The target is an integral membrane protein from Rhodobacterales.

Target sequence: MRLALTLCLMLTTPAVAQETFSGAEFDARVSGKTLYFERAGRAFGAEQYFPDKRVIWAFEDGQCQRGIWFENANSDICFIYDESPEPICWDFFKQPGGGVSARAKGADPLNDLFAVHEDEAPLACEAPDLGV

Starting minibinder sequence: MDDQDQDQDQAALAKAIDKAVEIYASIMRYLRKKLKKAKKSGNKKAVKKLKKIMKMVRMIFRMIMMFMSNQAKKQQ

This is the structural model for those sequences.
């Protein structure tokens, strides 16, 4: 009886929740900046953030898509790009030293994006392909 | 009044944003289907009209989202 109770108490560990950005915190953290993301240690893409919540995402091949971000009712940070009407929602995590990482809702943590560099430069997207 | 009233207002705004996104996504899915059909049938006049409508719907949606974002800032 006492041994079984002690075992149950030893199995109860507090969950360590990783702190996420709210929409207001995210806006303050990223507005006016370009963040460069890696996945599994490899360059994945970059996103430029504007004060009015517009975004430009650059794929690794230099192609860009434009959109907006917003906070949904579940406090997720969500993006809608012009190329697709479906929102893509994320948890954005506060990392040590003011760092930023992101996990798509329902995704494996192994696919987390990490902001490894940031600047205030606009993305060097390819010019529109006028020869198409 | 108190923090509960402010939390209720922010929750109502977040629900309004979610609804606007749902409506926008539904409209754009419908218009994309019609655009695909118009392209398949070679109806260039319909293609041009649908692209113009989709651009206008997107512009209206962005203005609504910007307005709601400004309302959230005023409540802070």
């Amino acid at each position: 009886m006492r041994l079984a109770l002690t075992l149950c108490l030893m199995l109860t560990t507090p969950a360590v929740a990783q702190e996420t950005f709210s929409g207001a915190e995210f806006d303050a953290r990223v507005s006016g900046k370009t963040l460069y993301f890696e996945r599994a240690g490899r360059a994945f893409g970059a996103e430029q953030y504007f004060p009015d919540k517009r975004v430009i995402w650059a794929f690794e091949d230099g192609q860009c898509q434009r959109g907006i971000w917003f906070e949904n009712a579940n406090s997720d940070i969500c993006f809608i790009y012009d190329e697709s009407p479906e929102p893509i929602c994320w948890d954005f995590f506060k990392q040590p030293g003011g760092g930023v990482s992101a996990r798509a809702k329902g995704a494996d943590p192994l696919n987390d994006l990490f902001a490894v560099h940031e600047d205030e430069a606009p993305l060097a997207c390819e010019a529109p392909d006028l020869g198409v | 009044m108190d923090d509960q009233d402010q939390d209720q207002d922010q929750a109502a705004l977040a629900k309004a944003i979610d609804k606007a996104v749902e409506i926008y996504a539904s409209i754009m899915r419908y218009l994309r289907k019609k655009l695909k059909k118009a392209k398949k049938s070679g109806n260039k006049k319909a293609v041009k009209k649908l692209k113009k409508i989709m651009k206008m719907v997107r512009m209206i949606f962005r203005m609504i989202m910007m307005f709601m974002s400004n309302q959230a800032k005023k409540q802070q």

All structures and binding effects described here are computed, and none has been measured.

The mutant Q10K+A11Q is expected to be a stronger binder than the starting design. In the binder's first helix, Ala11 made no lasting contact, whereas the longer, polar Gln11 hydrogen-bonds to the backbone of target Ala73. Position 10 stays off the target either way. The new bond is the likelier cause, though the mutations are not tested apart. This mutant becomes the baseline.

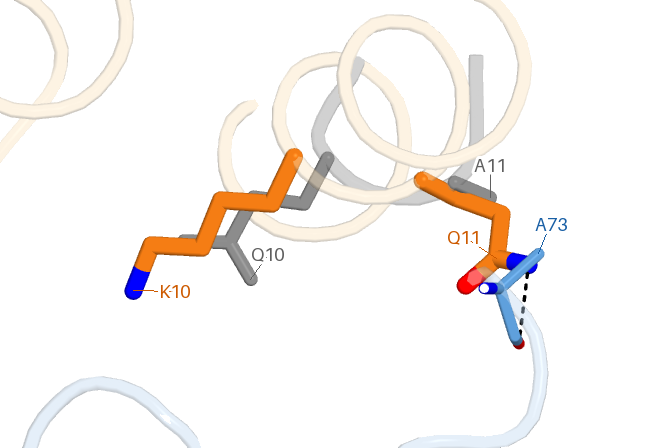
Close-up of A11Q and Q10K with target Ala73, showing old side chains in gray, new ones in orange and the target in blue. Dashes in these pictures mark polar contacts in a single prediction; the description keeps to bonds found in a majority of the models.

Q11M+R62V is predicted to diminish binding. Binder Met11 cannot keep glutamine's hydrogen bond and only grazes target Ala73. In the second helix, Arg62 lay against target Ile68 and formed a salt bridge with Asp82, but the short, neutral Val62 rests on target Arg54 instead. Either loss could outweigh the contacts gained elsewhere, and both mutations are dropped.

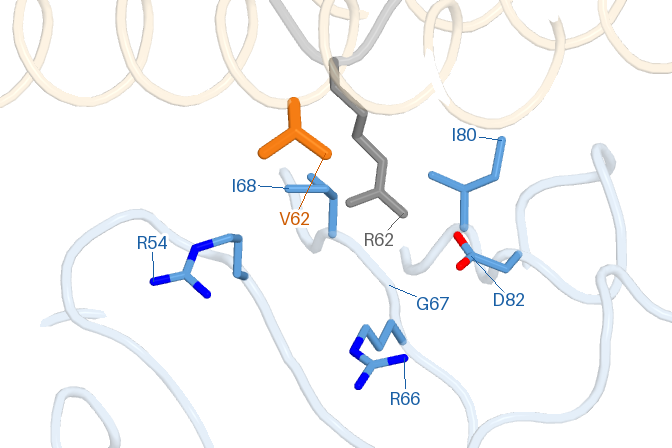
R62V with target Arg54, Arg66, Gly67, Ile68, Ile80 and Asp82.

By the score, R58K is far inferior to the baseline. Arg58, in the binder's second helix, packed against target Asp82 and paired with its charge, while Lys58 hardly reaches it. Lysine is equally positive but shorter, which may matter in this setting. Arginine stays for now.

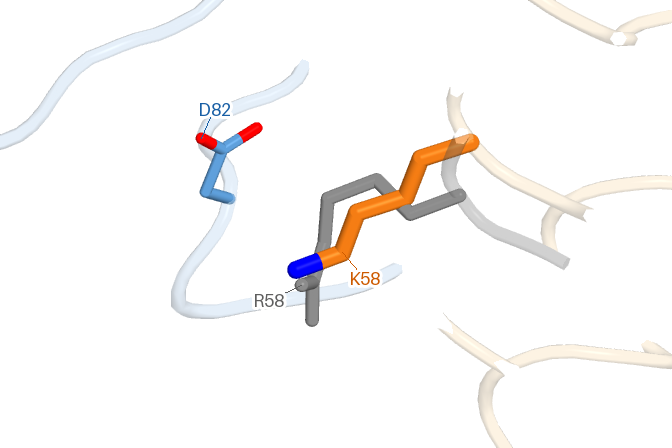
R58K with target Asp82.

K15R+V21E+R62K is expected to be a much weaker binder and is discarded. It yields no reliable pose, so only the old contacts can be read. Binder Lys15 brushed target Ala73, Arg62 engaged Ile68 and Asp82, and Val21 nestled against Phe70, Ile80 and Pro87. Placing glutamate on that hydrophobic patch is a plausible culprit, but its effect is not isolated.

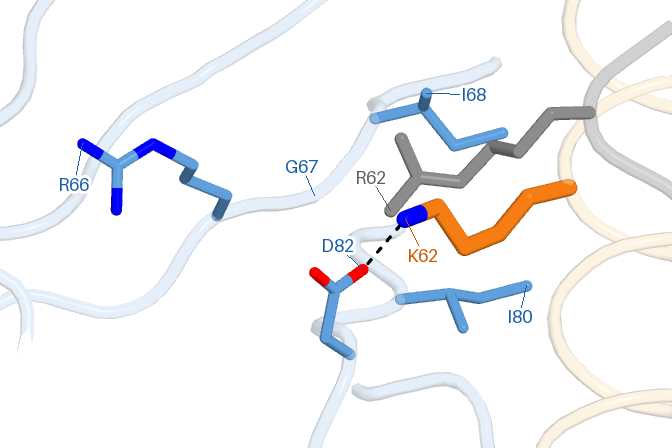
R62K with target Arg66, Gly67, Ile68, Ile80 and Asp82.

M28K is predicted to boost binding. Met28, in the binder's first helix, simply leaned on target Pro85. Lys28 preserves that packing and adds hydrogen bonds to the backbone of target Tyr81 and Ser84. Lysine seems suited to both jobs, with a hydrocarbon stem for the proline and an amino tip for backbone carbonyls. It joins the baseline.

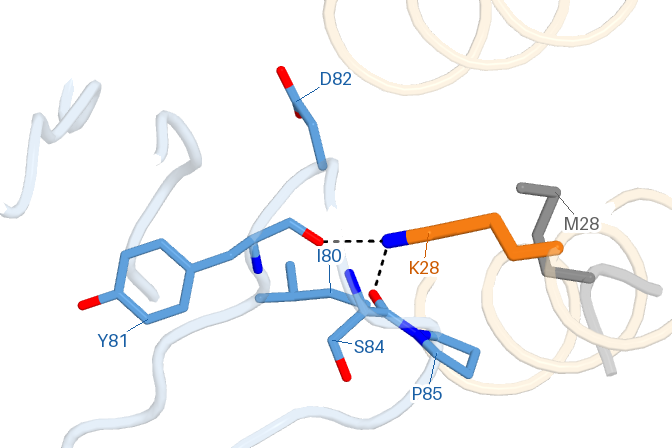
M28K with target Ile80, Tyr81, Asp82, Ser84 and Pro85.

The mutant I17V+K28V is inferior by the score. Binder Val17 still meets target Phe70, as isoleucine did, and Val28 still meets Pro85. However, valine cannot supply the hydrogen bonds of Lys28, which probably explains at least part of the decline. Neither mutation is kept.

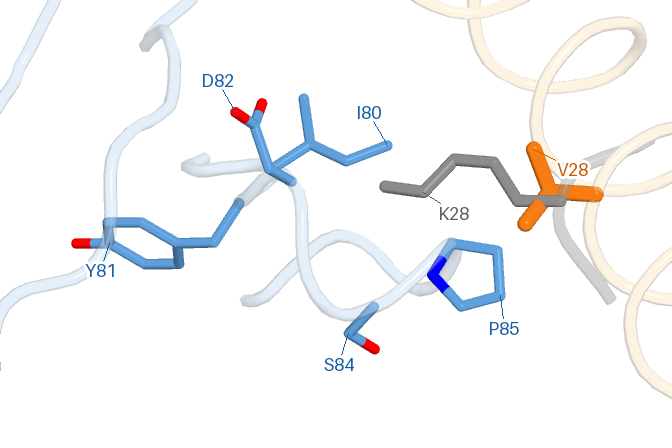
K28V with target Ile80, Tyr81, Asp82, Ser84 and Pro85.

R32M+K55A+R58K is expected to be a stronger binder. In the first helix, Arg32 gave a hydrogen bond to the backbone of target Glu83, and Met32 trades it for packing against Ser84 and Pro85. Binder position 55 has no stable contact before or after. Lys58 now holds the salt bridge to target Asp82, and Lys28 gains a bond to that residue's backbone. Since R58K alone fared so poorly, its effect evidently depends on the surrounding sequence. No single mutation can be credited, and all three enter the baseline.

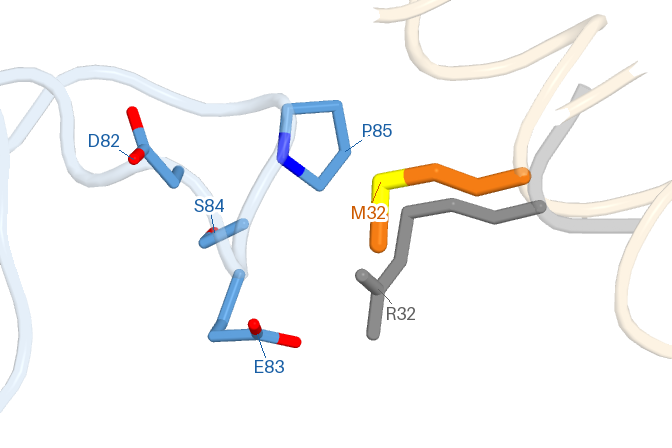
R32M with target Asp82, Glu83, Ser84 and Pro85.

M32E is predicted to diminish binding sharply. Where binder Met32 covered target Ser84 and Pro85, glutamate only skims the proline. It also brings negative charge toward a target loop containing Asp82, Glu83 and Glu86, so repulsion may add to the lost packing. Methionine remains.

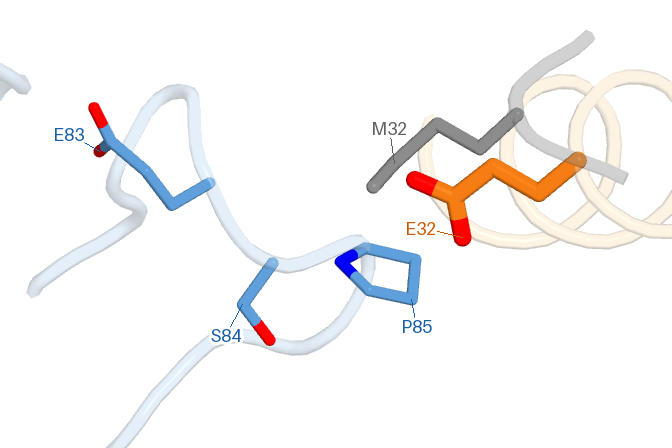
M32E with target Glu83, Ser84 and Pro85.

With R62Q, the design is expected to be a weaker binder. In this baseline, binder Arg62 packs against target Ile68 without its earlier salt bridge. The shorter glutamine makes only glancing contact with target Ile68 and Arg54, and binder Val21 slips off Pro87. Arginine's long stem appears useful in itself, and it is retained.

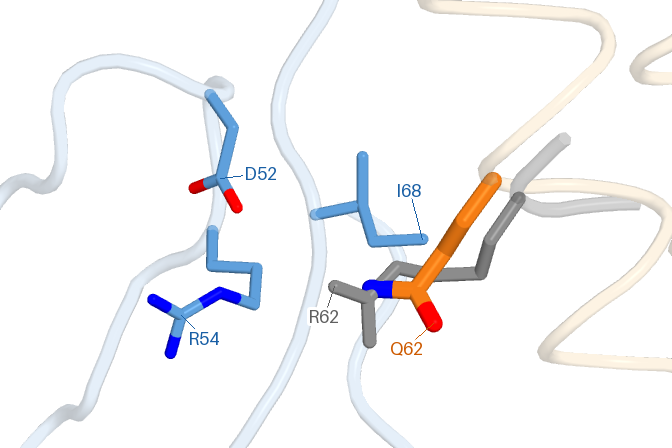
R62Q with target Asp52, Arg54 and Ile68.

L13V+K51E+M59E is inferior by the score and is set aside. None of these binder positions touches the target consistently, before or after. Even so, binder Ile17 loses target Phe70 and Asp18 loses its packing on Asn72 and Ala73, while Lys28 and Arg62 gain contacts. The effect looks indirect, perhaps through helix packing or added negative charge.

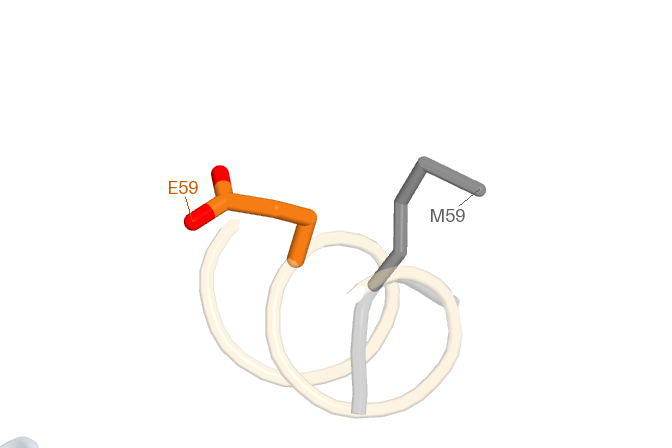
M59E, with no target residue near enough to draw.

A25V is predicted to diminish binding. Ala25, in the binder's first helix, sat at the edge of target Pro85, and the bulkier valine reaches Pro87. Meanwhile binder Val21 loses target Pro87 and Arg29 loses its packing on Pro85. The added bulk may displace its neighbors, so alanine stays.

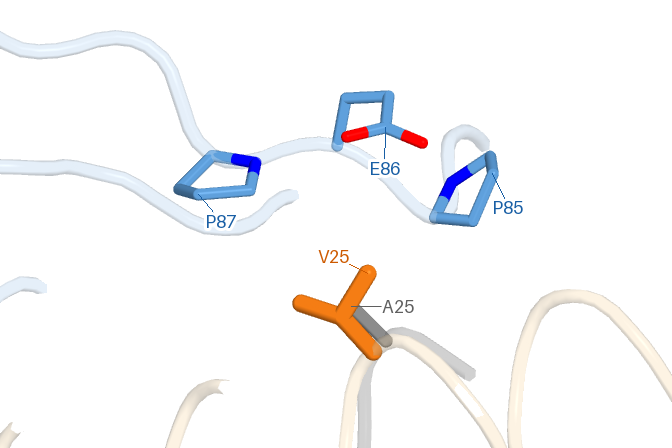
A25V with target Pro85, Glu86 and Pro87.

M63K is predicted to leave binding essentially unchanged. This position in the binder's second helix makes no persistent target contact as methionine or lysine, which fits the flat result. The baseline keeps Met63.

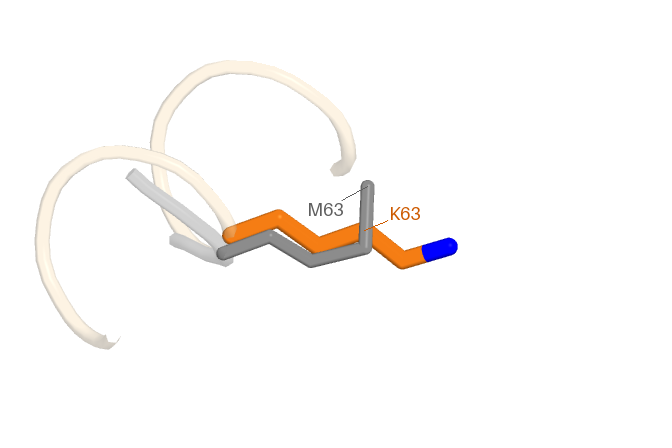
M63K, with no target residue close enough to show.

K28R is expected to make a weaker binder. Binder Lys28 hydrogen-bonded to the backbone of target Tyr81, Asp82 and Ser84. Arginine packs against Asp82 and Pro85 but keeps only the bond to Asp82, and binder Met32 loses target Ser84. Positive charge alone seems insufficient, with lysine's compact tip fitting the loop better than arginine's broad, flat one. Lysine stays.

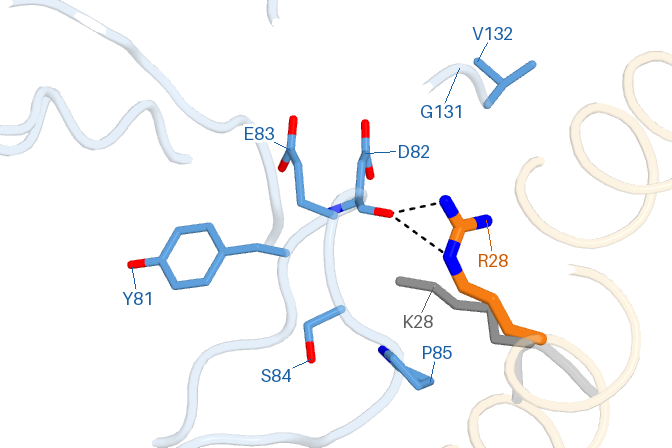
K28R with target Tyr81, Asp82, Glu83, Ser84, Pro85, Gly131 and Val132.

By the score, K28T is greatly inferior and is not adopted. Binder Thr28 still touches target Pro85, but the backbone hydrogen bonds vanish, and Met32 again leaves target Ser84. Threonine has a hydroxyl, yet is presumably too short to deliver it into the loop.

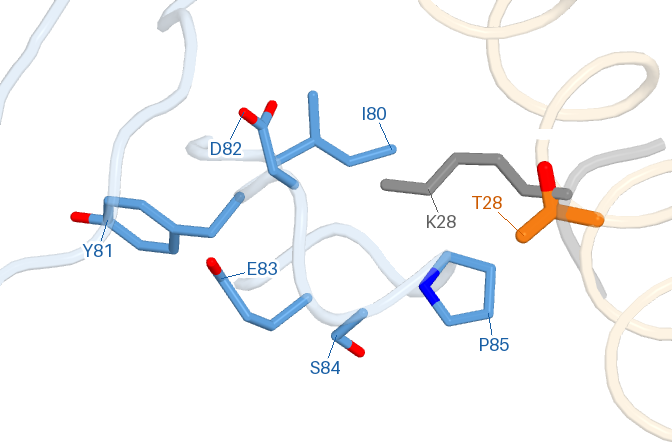
K28T with target Ile80, Tyr81, Asp82, Glu83, Ser84 and Pro85.

D18R is predicted to diminish binding severely. Asp18, in the binder's first helix, fitted against target Asn72 and Ala73 and hydrogen-bonded to the Ala73 backbone. Arginine scarcely contacts Ala73, and the pose shifts, taking binder Ile17 off target Phe70 and Val21 off Pro87. A small hydrogen-bond acceptor probably helps position the helix here, so aspartate is kept.

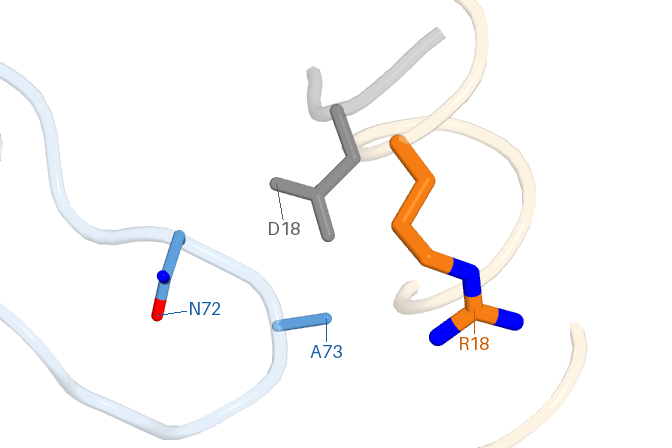
D18R with target Asn72 and Ala73.

A14L+A25V+Q76D is about level with the baseline by the score. Binder Leu14 extends alanine's contact with target Ala73 to Glu71 and Asn72, Val25 settles on Pro85, and the terminal Asp76 packs on target Ala24, which glutamine only brushed. In exchange, binder Val21 loses target Pro87, Arg29 loses Pro85, and Ser69 loses its hydrogen bond to Lys53. Gains and losses may cancel, and the baseline stands.

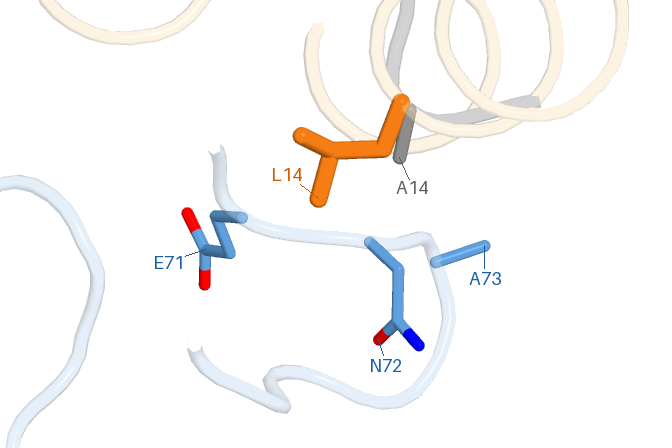
A14L with target Glu71, Asn72 and Ala73.

The best design overall carries Q10K+A11Q+M28K+R32M+K55A+R58K. It has a confidently modelled interface and is expected to be a far stronger binder than the start.

Final sequence: MDDQDQDQDKQALAKAIDKAVEIYASIKRYLMKKLKKAKKSGNKKAVKKLKKIMAMVKMIFRMIMMFMSNQAKKQQ

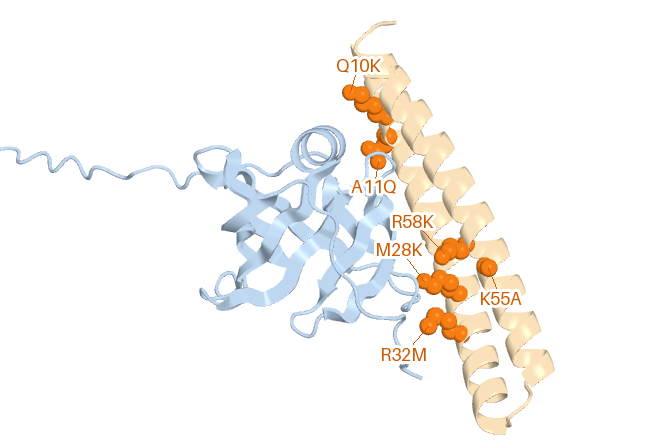
The final complex, with the target pale blue, the binder pale orange and side chains that differ from the start as orange spheres.

Against this target, the predictions favor a binder that grips the acidic loop from Asp82 to Glu86. The clearest preference is for lysine at binder position 28, which bonds to the backbone while lying on Pro85 and outperforms methionine, arginine and threonine. Nearby, binder Met32 supplies packing, Arg29 pairs with target Glu86, and a positive residue at 58 pairs with target Asp82, though lysine serves there only in some contexts.

On the target's strands, the models favor nonpolar cover for Ile68, Phe70 and Ile80, provided by binder Ile17, Val21, Tyr24, Phe61, Met65 and the stem of Arg62, although most of these are not tested individually. Beside target Asn72 and Ala73, they favor a compact acceptor such as binder Asp18. Gln11 may help there, but its bond is not a steady feature of the final complex.

The binder changes that the predictions disfavor are negative charge at 32 and probably 21, shorter side chains at 28 and 62, arginine at 18, and valine on its own at 25.